Shaping a minibinder against an Acinetobacter LysM protein

The binder covers a surface of helices, short strands and loops on a LysM peptidoglycan-binding domain-containing protein from Acinetobacter, where nonpolar side chains lie among charged ones. Every structure and outcome here is computed, not measured.

Target: TLSQAVHNRTAKSSPKAVVAGKNTEKYTVKAGESLNAIASRAGISVRELAEMNALKANANLQRGQNIVIPKTVVEYKVKRGDTLIGLASKYGLETTLLAELNNLTPSTQLRIGDIIKVPNL

Starting binder, a helical design of 93 residues: SEAKKAKKLLRRAAKLAKDRSARILLRAALSYKPGTKEFKLFARLFASYAASKLIKDKKVRKKMRRLAKRYFKKGKKKAYKELKKILRKIEKQ

The two are predicted to dock like this:
Amino acid sequence: TLSQAVHNRTAKSSPKAVVAGKNTEKYTVKAGESLNAIASRAGISVRELAEMNALKANANLQRGQNIVIPKTVVEYKVKRGDTLIGLASKYGLETTLLAELNNLTPSTQLRIGDIIKVPNL
Amino acid sequence: SEAKKAKKLLRRAAKLAKDRSARILLRAALSYKPGTKEFKLFARLFASYAASKLIKDKKVRKKMRRLAKRYFKKGKKKAYKELKKILRKIEKQ
């Protein structure tokens, strides 16, 4: 192409890169929060949270630092043969509750390609 | 308070389930104030999951799920004692 730009390449930094995986979400650290406190609120061990974030379990966190925590609910794309009953059974849930999470009735027929909410299991 | 009792019950059940999914659902419930629609839904999602995980007897699972609806959705405080009894039995196994 006709663009030849002088690319200023900064030295590689190893800042805490936020890599939000398929089933995680970004969390911005508040003043005075520890990794242990965040892990407790997120429902996982401090070791798991540290591992998810490539941190040591005793890492000090700074206000405004971004980390990842698990999502509690994720989107699921309906596949051929899926039903609310079948999916609820797979997740160990009552069908009525899975339907309620999605503002559906238990008798709702799912269509291939529909996006529904399911627990992040 | 009743809110404190509700949270304590959920945490107790999560300790018994001892898995990541239970802990994630517990945290979802606890991220909302007791009494909110979201708390009621996620507490019941957790209880349904925990019943599946912890209880093999179909009748006892059904009873736990029914009591969870009475306690977390309908606010029937007497269901607390029955839920606690179920958890105590599981703890003794």

Each round mutates the reference, the best design so far. Mutated residues belong to the binder, and the residues they touch belong to the target.

Round 1. Problem: Arg23 rests on Gly43, Leu25 on Pro119 and Leu121, and Phe42 on Val73 and Leu101. What follows from Arg23→Ser, Leu25→Ala and Phe42→Ile? Solution: Predicted affinity is far lower, and no reliable binding arrangement emerges. All three side chains shrink, probably removing nonpolar packing.

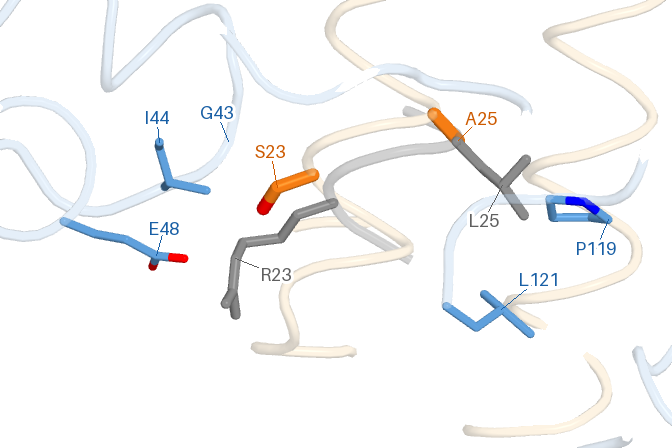
Arg23→Ser and Leu25→Ala near target Gly43, Pro119 and Leu121, with old side chains gray, new ones orange and target residues blue. The close-ups each come from a single predicted structure, whose polar contacts are dashed; the discussion ignores those that don't recur across predictions.

Round 2. Problem: Ser21 grazes Leu121, and Ser52 has no steady partner. What do Ser21→Asn and Ser52→Arg do? Solution: Predicted affinity is higher, and this becomes the reference. Asn21 packs against Leu121 and Arg52 against Gly92. Longer side chains seem to bridge gaps, though either could be responsible.

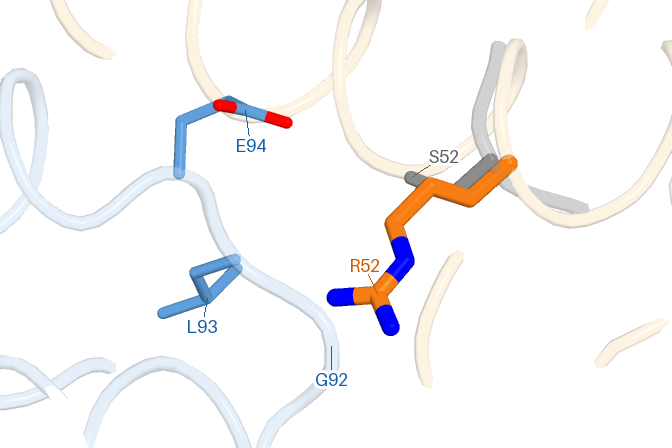
Ser52→Arg near target Gly92, Leu93 and Glu94, with the old binder overlaid on the new pose.

Round 3. Problem: Phe42 covers Val73 and Leu101, while Arg65 forms a salt bridge with Glu94. How do Phe42→Gln and Arg65→Tyr fare? Solution: They give much lower predicted affinity. Gln42 only brushes its partners, Tyr65 lies against Glu94 without the salt bridge, and binder Ser48 hydrogen-bonds to Glu94's backbone. Lost nonpolar cover may contribute.

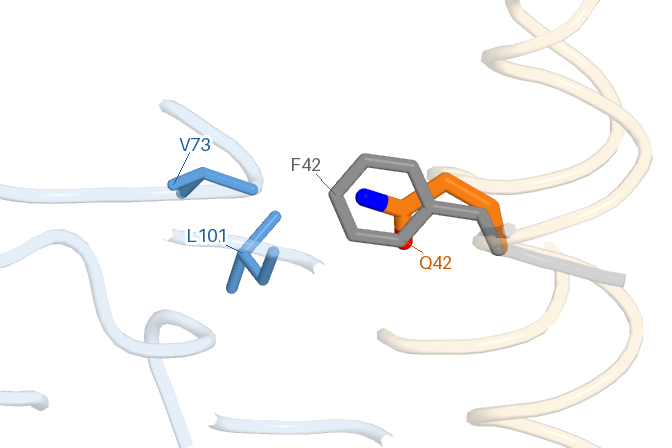
Phe42→Gln beside target Val73 and Leu101.

Round 4. Problem: Ile24 touches Gly43, Asn120 and Leu121, and Ser48 hydrogen-bonds to Glu94. What about Ile24→Ala with Ser48→Lys? Solution: Predicted affinity is far lower, with no dependable pose. Alanine may leave a hollow, or lysine may crowd Glu94 despite its complementary charge.

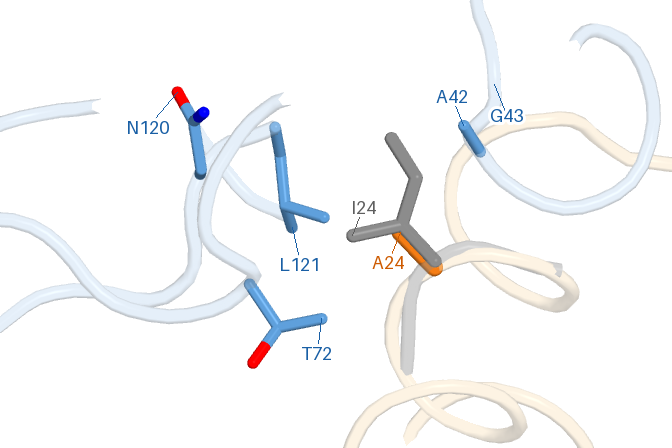
Ile24→Ala overlaid on the reference pose, near target Gly43, Asn120 and Leu121.

Round 5. Problem: Arg27 pairs with Glu25, hydrogen-bonds to Pro70's backbone and touches Ala42 and Thr72. Arg44 pairs with Glu100 and lies on Leu97, and Ser48 bonds to Glu94. What comes of Arg27→Ile, Arg44→Leu and Ser48→Arg? Solution: Much lower affinity is predicted, and the binder's placement is uncertain. Nonpolar replacements cannot keep the salt bridges, a likely cost.

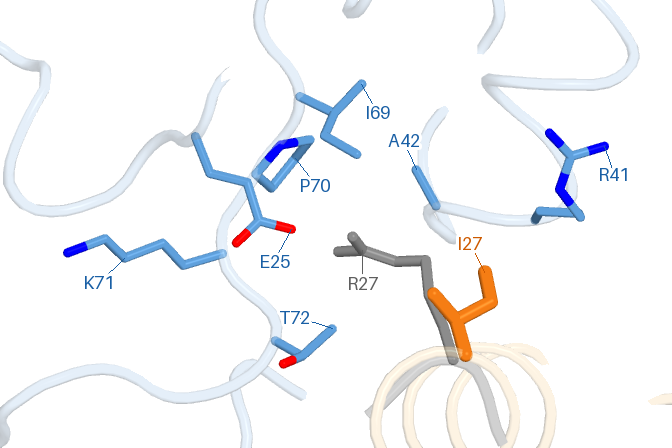
Arg27→Ile overlaid on the reference pose, near target Glu25, Ala42, Pro70 and Thr72.

Round 6. Problem: Ala13 and Lys74 make no lasting contact, while Arg65 pairs with Glu94. What happens with Ala13→Val, Arg65→Tyr and Lys74→Glu? Solution: Predicted affinity is higher, and all three carry into the new reference. Tyr65 packs against and hydrogen-bonds to Glu94, which gains a salt bridge from binder Arg52. This arrangement may hold Glu94 better, although Val13 and Glu74, still without contacts, could help indirectly.

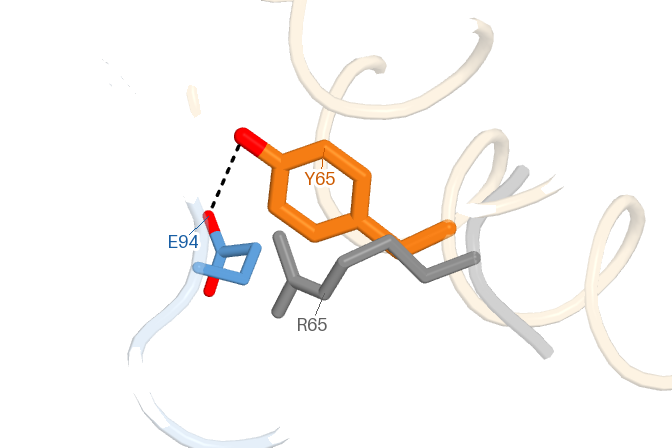
Arg65→Tyr beside target Glu94.

Round 7. Problem: Arg20 and Arg23 hydrogen-bond to the backbones of Gly43 and Ser40 respectively, and Ile24 touches Gly43 and Leu121. What do Arg20→Lys, Arg23→Asn and Ile24→Tyr bring? Solution: Predicted affinity is far lower. Lys20 and Asn23 lose contact, while Tyr24 additionally reaches Thr72, Asn120 and Lys71's backbone. The binder shifts, and its Arg27 releases Glu25, Pro70 and Thr72. The ring's gains apparently cannot repay these losses.

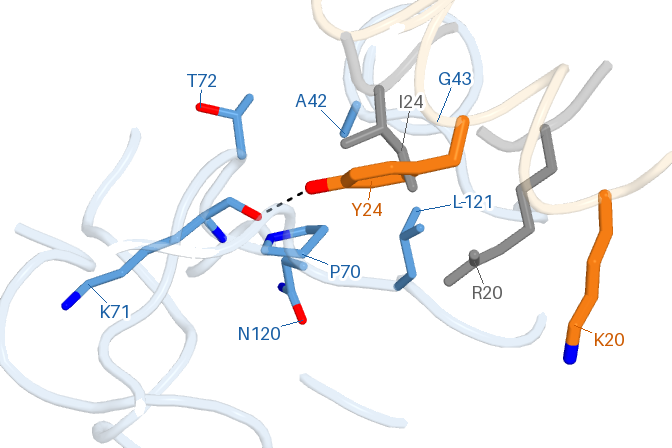
Ile24→Tyr and Arg20→Lys near target Gly43, Lys71, Thr72 and Leu121.

Round 8. Problem: Ala17, Ala68 and Lys76 have no steady target partners. What is the effect of Ala17→Leu, Ala68→Ser and Lys76→Asp? Solution: Predicted affinity is lower. None gains a partner, but binder Tyr49 leaves Gly92 and binder Ser48 bonds to Glu94's backbone. The contacts offer no direct explanation.

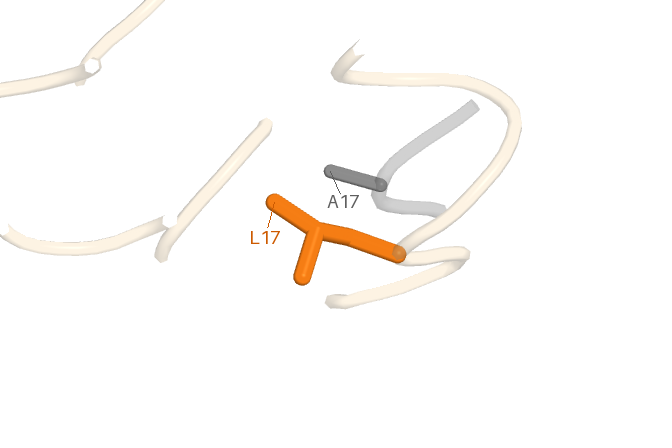
Ala17→Leu, with no target residue close enough to draw.

Round 9. Problem: Phe42 sits on Val73 and Leu101, and Lys76 is free of the target. How does Phe42→Gln fare with Lys76→Asp? Solution: The pair has far lower predicted affinity. Gln42 scarcely reaches the nonpolar patch, Asp76 stays free, and binder Ser48 again finds Glu94's backbone. Both mutations have appeared in losing designs, so blame remains uncertain.

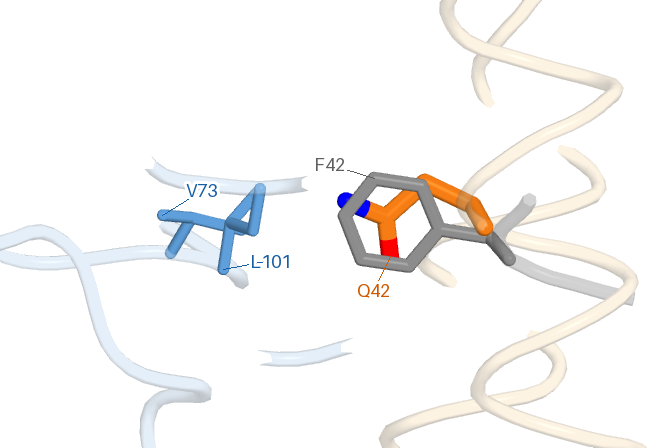
Phe42→Gln next to target Val73 and Leu101.

Round 10. Problem: Beside Phe42's patch, Leu45 contacts Leu93 and Leu97. What if Phe42→Gln accompanies Leu45→Ile? Solution: Predicted affinity is about the same, and the reference stays. Gln42 remains loose, and Ile45 keeps only Leu97. Binder Tyr49 loses Gly92 and binder Arg52 its salt bridge, while binder Ser48 bonds to Glu94's backbone. The contacts leave this tolerance unexplained, but glutamine is evidently not always costly.

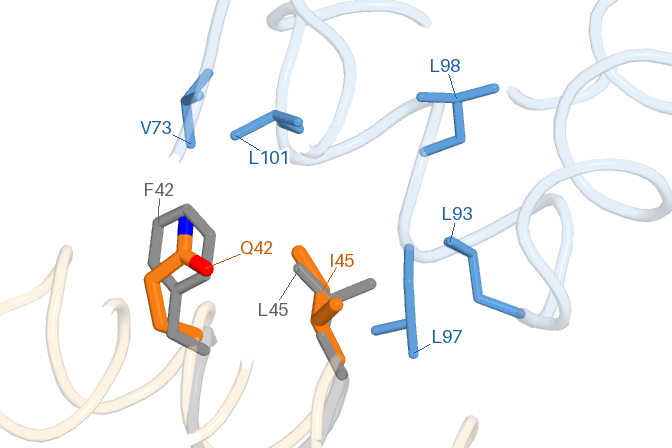
Leu45→Ile and Phe42→Gln near target Val73, Leu93, Leu97 and Leu101.

Round 11. Problem: Arg27 bonds to Glu25 and Pro70 amid Ala42, Ile69 and Thr72. Phe42 covers Val73 and Leu101, and Tyr49 meets Gly92. What follows Arg27→Phe, Phe42→Val and Tyr49→His? Solution: Predicted affinity is much lower, with no trustworthy pose. Losing arginine's charge and shrinking two aromatic residues may both matter.

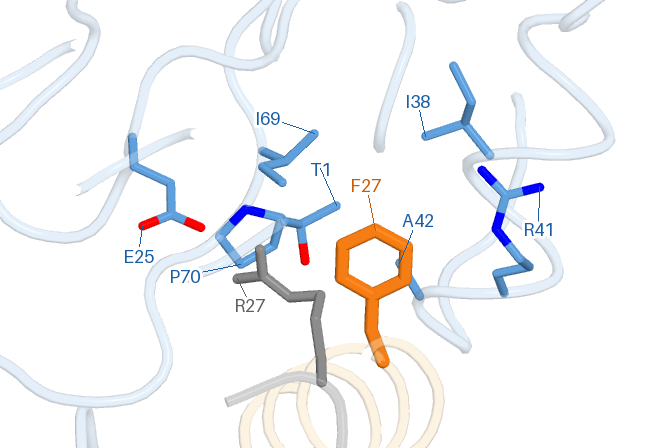
Arg27→Phe near target Glu25, Ala42, Ile69 and Pro70.

Round 12. Problem: Arg20 holds Gly43's backbone, and Arg27 holds Glu25 and Pro70. How do Arg20→Asn and Arg27→Asp compare? Solution: Far lower affinity is predicted, and the docking is unresolved. Both replacements are shorter, and aspartate would probably repel Glu25.

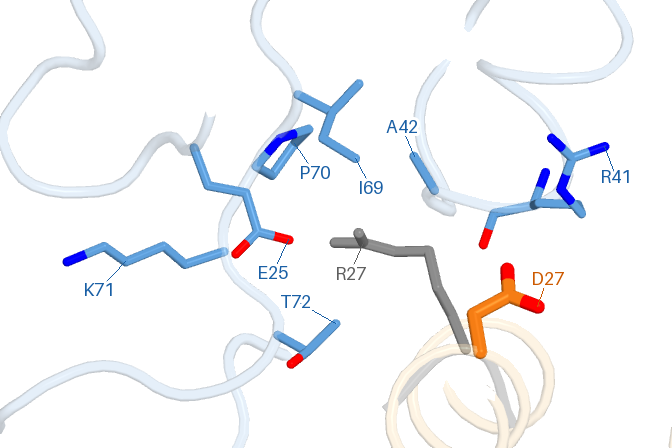
Arg27→Asp overlaid on the reference pose, near target Glu25 and Pro70.

Round 13. Problem: Neither Lys4 nor Lys69 steadily touches the target. What do Lys4→Glu and Lys69→Glu change? Solution: Predicted affinity is essentially unchanged, so neither is kept. Glu4 stays free and Glu69 skims Leu97, while binder Arg52 adds packing against Leu93 and backbone hydrogen bonds to Gly92 and Leu93. These peripheral charges seem to matter little.

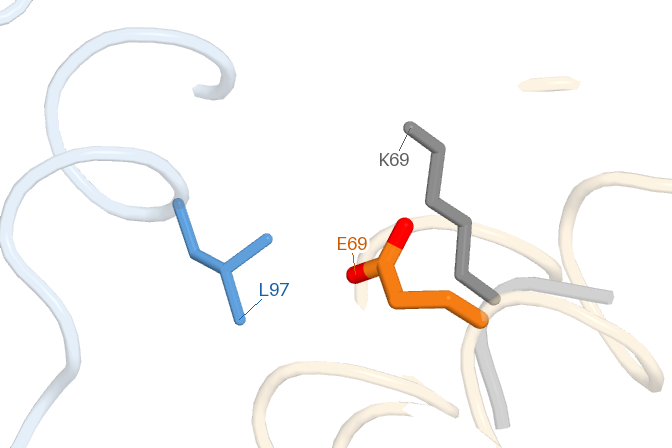
Lys69→Glu beside target Leu97.

Round 14. Problem: Arg27 engages Glu25 and Pro70, while Lys73 grazes Glu100. What results from Arg27→Phe and Lys73→Thr? Solution: Predicted affinity is far lower. Phe27 packs against target Tyr27, Arg41, Ala42 and Ile69, Thr73 has no partner, and binder Ser48 bonds to Glu94's backbone. Ring packing seems a poor substitute for arginine's salt bridge and hydrogen bond.

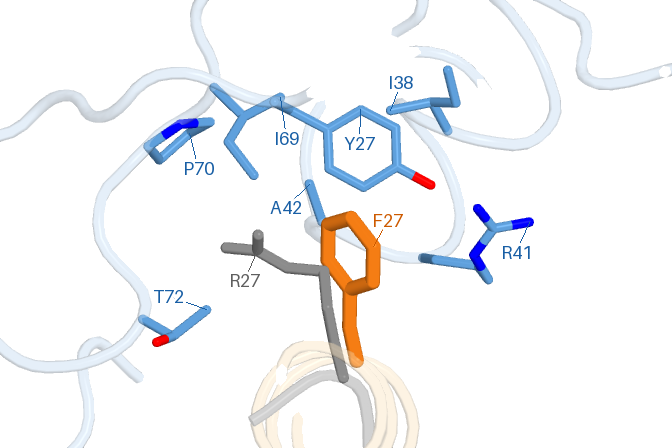
Arg27→Phe among target Tyr27, Arg41, Ala42 and Ile69.

Round 15. Problem: Ile24 meets Gly43 and Leu121, Phe42 meets Val73 and Leu101, and Arg44 meets Leu97 and Glu100. What about Ile24→Thr, Phe42→Leu and Arg44→Trp? Solution: The variant has much lower predicted affinity and no convincing placement. Reduced packing and a missing salt bridge are plausible causes.

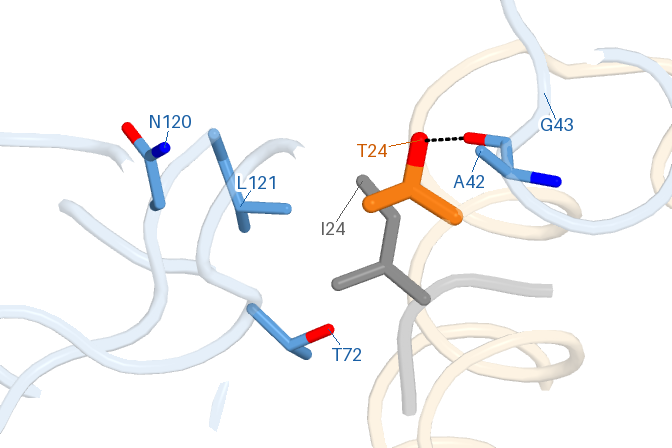
Ile24→Thr near target Gly43 and Leu121.

Round 16. Problem: Arg23 bonds to Ser40's backbone, and Arg52 lies on Gly92 while pairing with Glu94. How do Arg23→Phe and Arg52→Glu fare? Solution: Predicted affinity is far lower. Phe23 only brushes Arg41, and Glu52 hardly reaches Gly92. The ring cannot supply the hydrogen bond, and Glu94 likely repels the new acid.

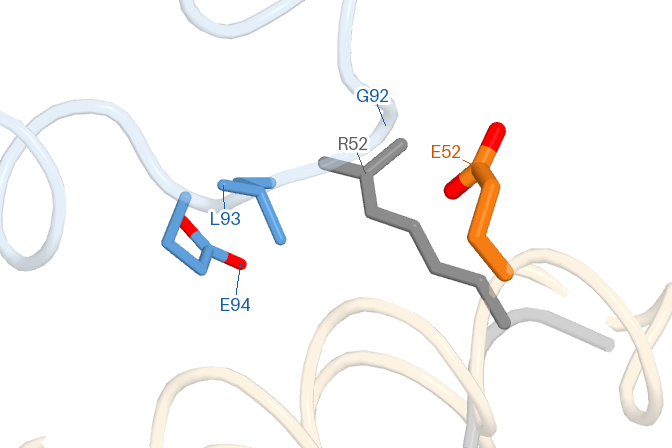
Arg52→Glu near target Gly92, Leu93 and Glu94.

Round 17. Problem: Arg20 contacts Gly43, Asn21 contacts Leu121, and Arg27 binds Glu25 and Pro70. What do Arg20→Lys, Asn21→Arg and Arg27→Tyr produce? Solution: Predicted affinity is much lower, with no settled pose. A positive charge at 21 apparently cannot replace the one at 27, though any of the three could hurt.

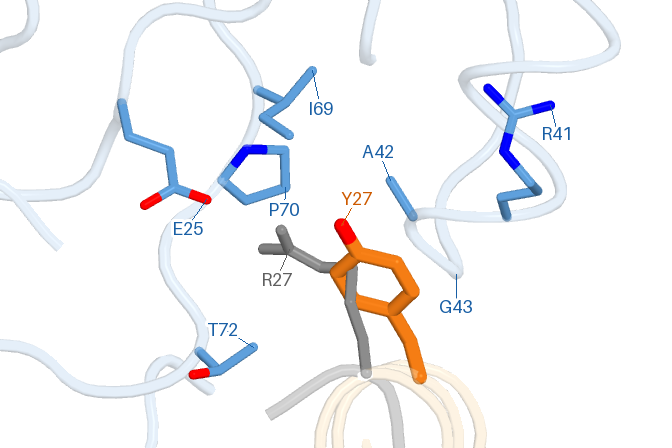
Arg27→Tyr near target Glu25, Ala42, Ile69 and Pro70.

Round 18. Problem: Arg23 bonds to Ser40, Phe42 covers Val73 and Leu101, and Tyr49 touches Gly92. What happens with Arg23→Asn, Phe42→Val and Tyr49→His? Solution: Far lower affinity is predicted, and no pose is credible. Each replacement is shorter and may fall short of its partner.

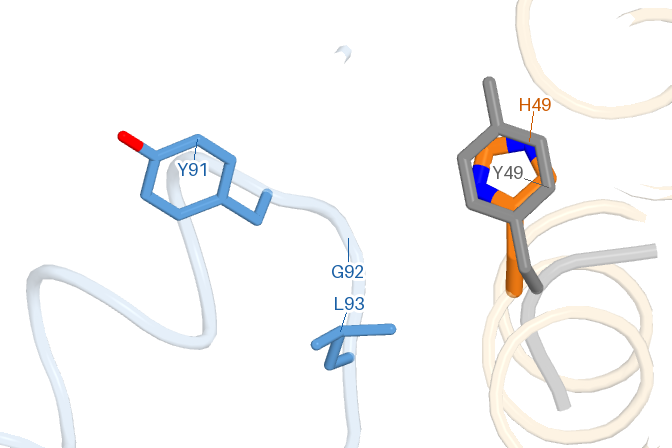
Tyr49→His near target Tyr91, Gly92 and Leu93.

Round 19. Problem: Leu41 lies against Glu100 and Leu101, while Arg44 and Arg52 pair with Glu100 and Glu94 respectively. What follows Leu41→Ala, Arg44→Asn and Arg52→Glu? Solution: Predicted affinity is far lower, and the binder cannot be placed reliably. The binder's third helix probably loses both packing and charge complementarity.

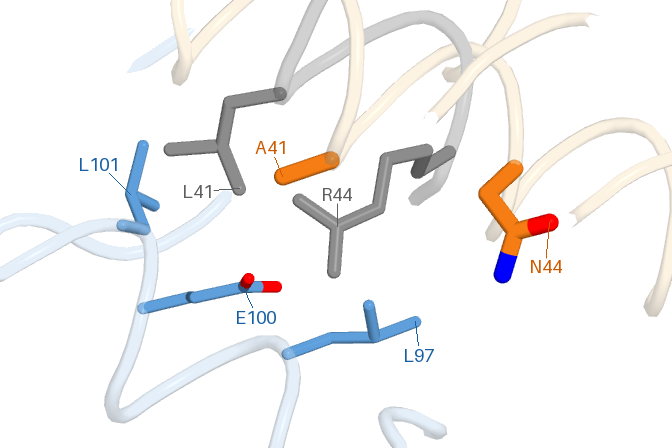
Leu41→Ala and Arg44→Asn near target Leu97, Glu100 and Leu101.

The best design is the round 6 reference, carrying Ala13→Val, Ser21→Asn, Ser52→Arg, Arg65→Tyr and Lys74→Glu. Its interface is confidently modelled, and its predicted affinity is far higher than the start's.

Final binder: SEAKKAKKLLRRVAKLAKDRNARILLRAALSYKPGTKEFKLFARLFASYAARKLIKDKKVRKKMYRLAKRYFKEGKKKAYKELKKILRKIEKQ

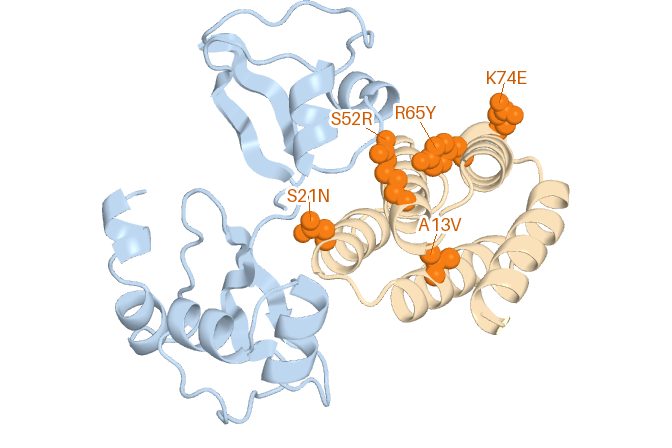
The final complex, with the target pale blue, the binder pale orange and side chains that differ from the start as orange spheres.

What does this target want? Mutations always came in groups, so single positions are judged by inference. The predictions favor arginines at binder positions 27, 44 and 52, facing target Glu25, Glu100 and Glu94, and at 20 and 23, reaching the target backbone. They favor Tyr65 alongside Arg52 at target Glu94, a small polar Ser48, and Tyr49 over target Gly92.

Nonpolar packing supplies the rest. Binder Ile24 and Leu25, joined by Asn21, gather around target Leu121, while binder Leu41, Phe42 and Leu45 cover target Val73, Leu93, Leu97 and Leu101. The predictions discourage shrinking these side chains, although Gln42 is tolerated alongside Ile45. They also argue against acids facing the target's glutamates, long basic residues at 48, and trading Arg27's polar bonds for a ring.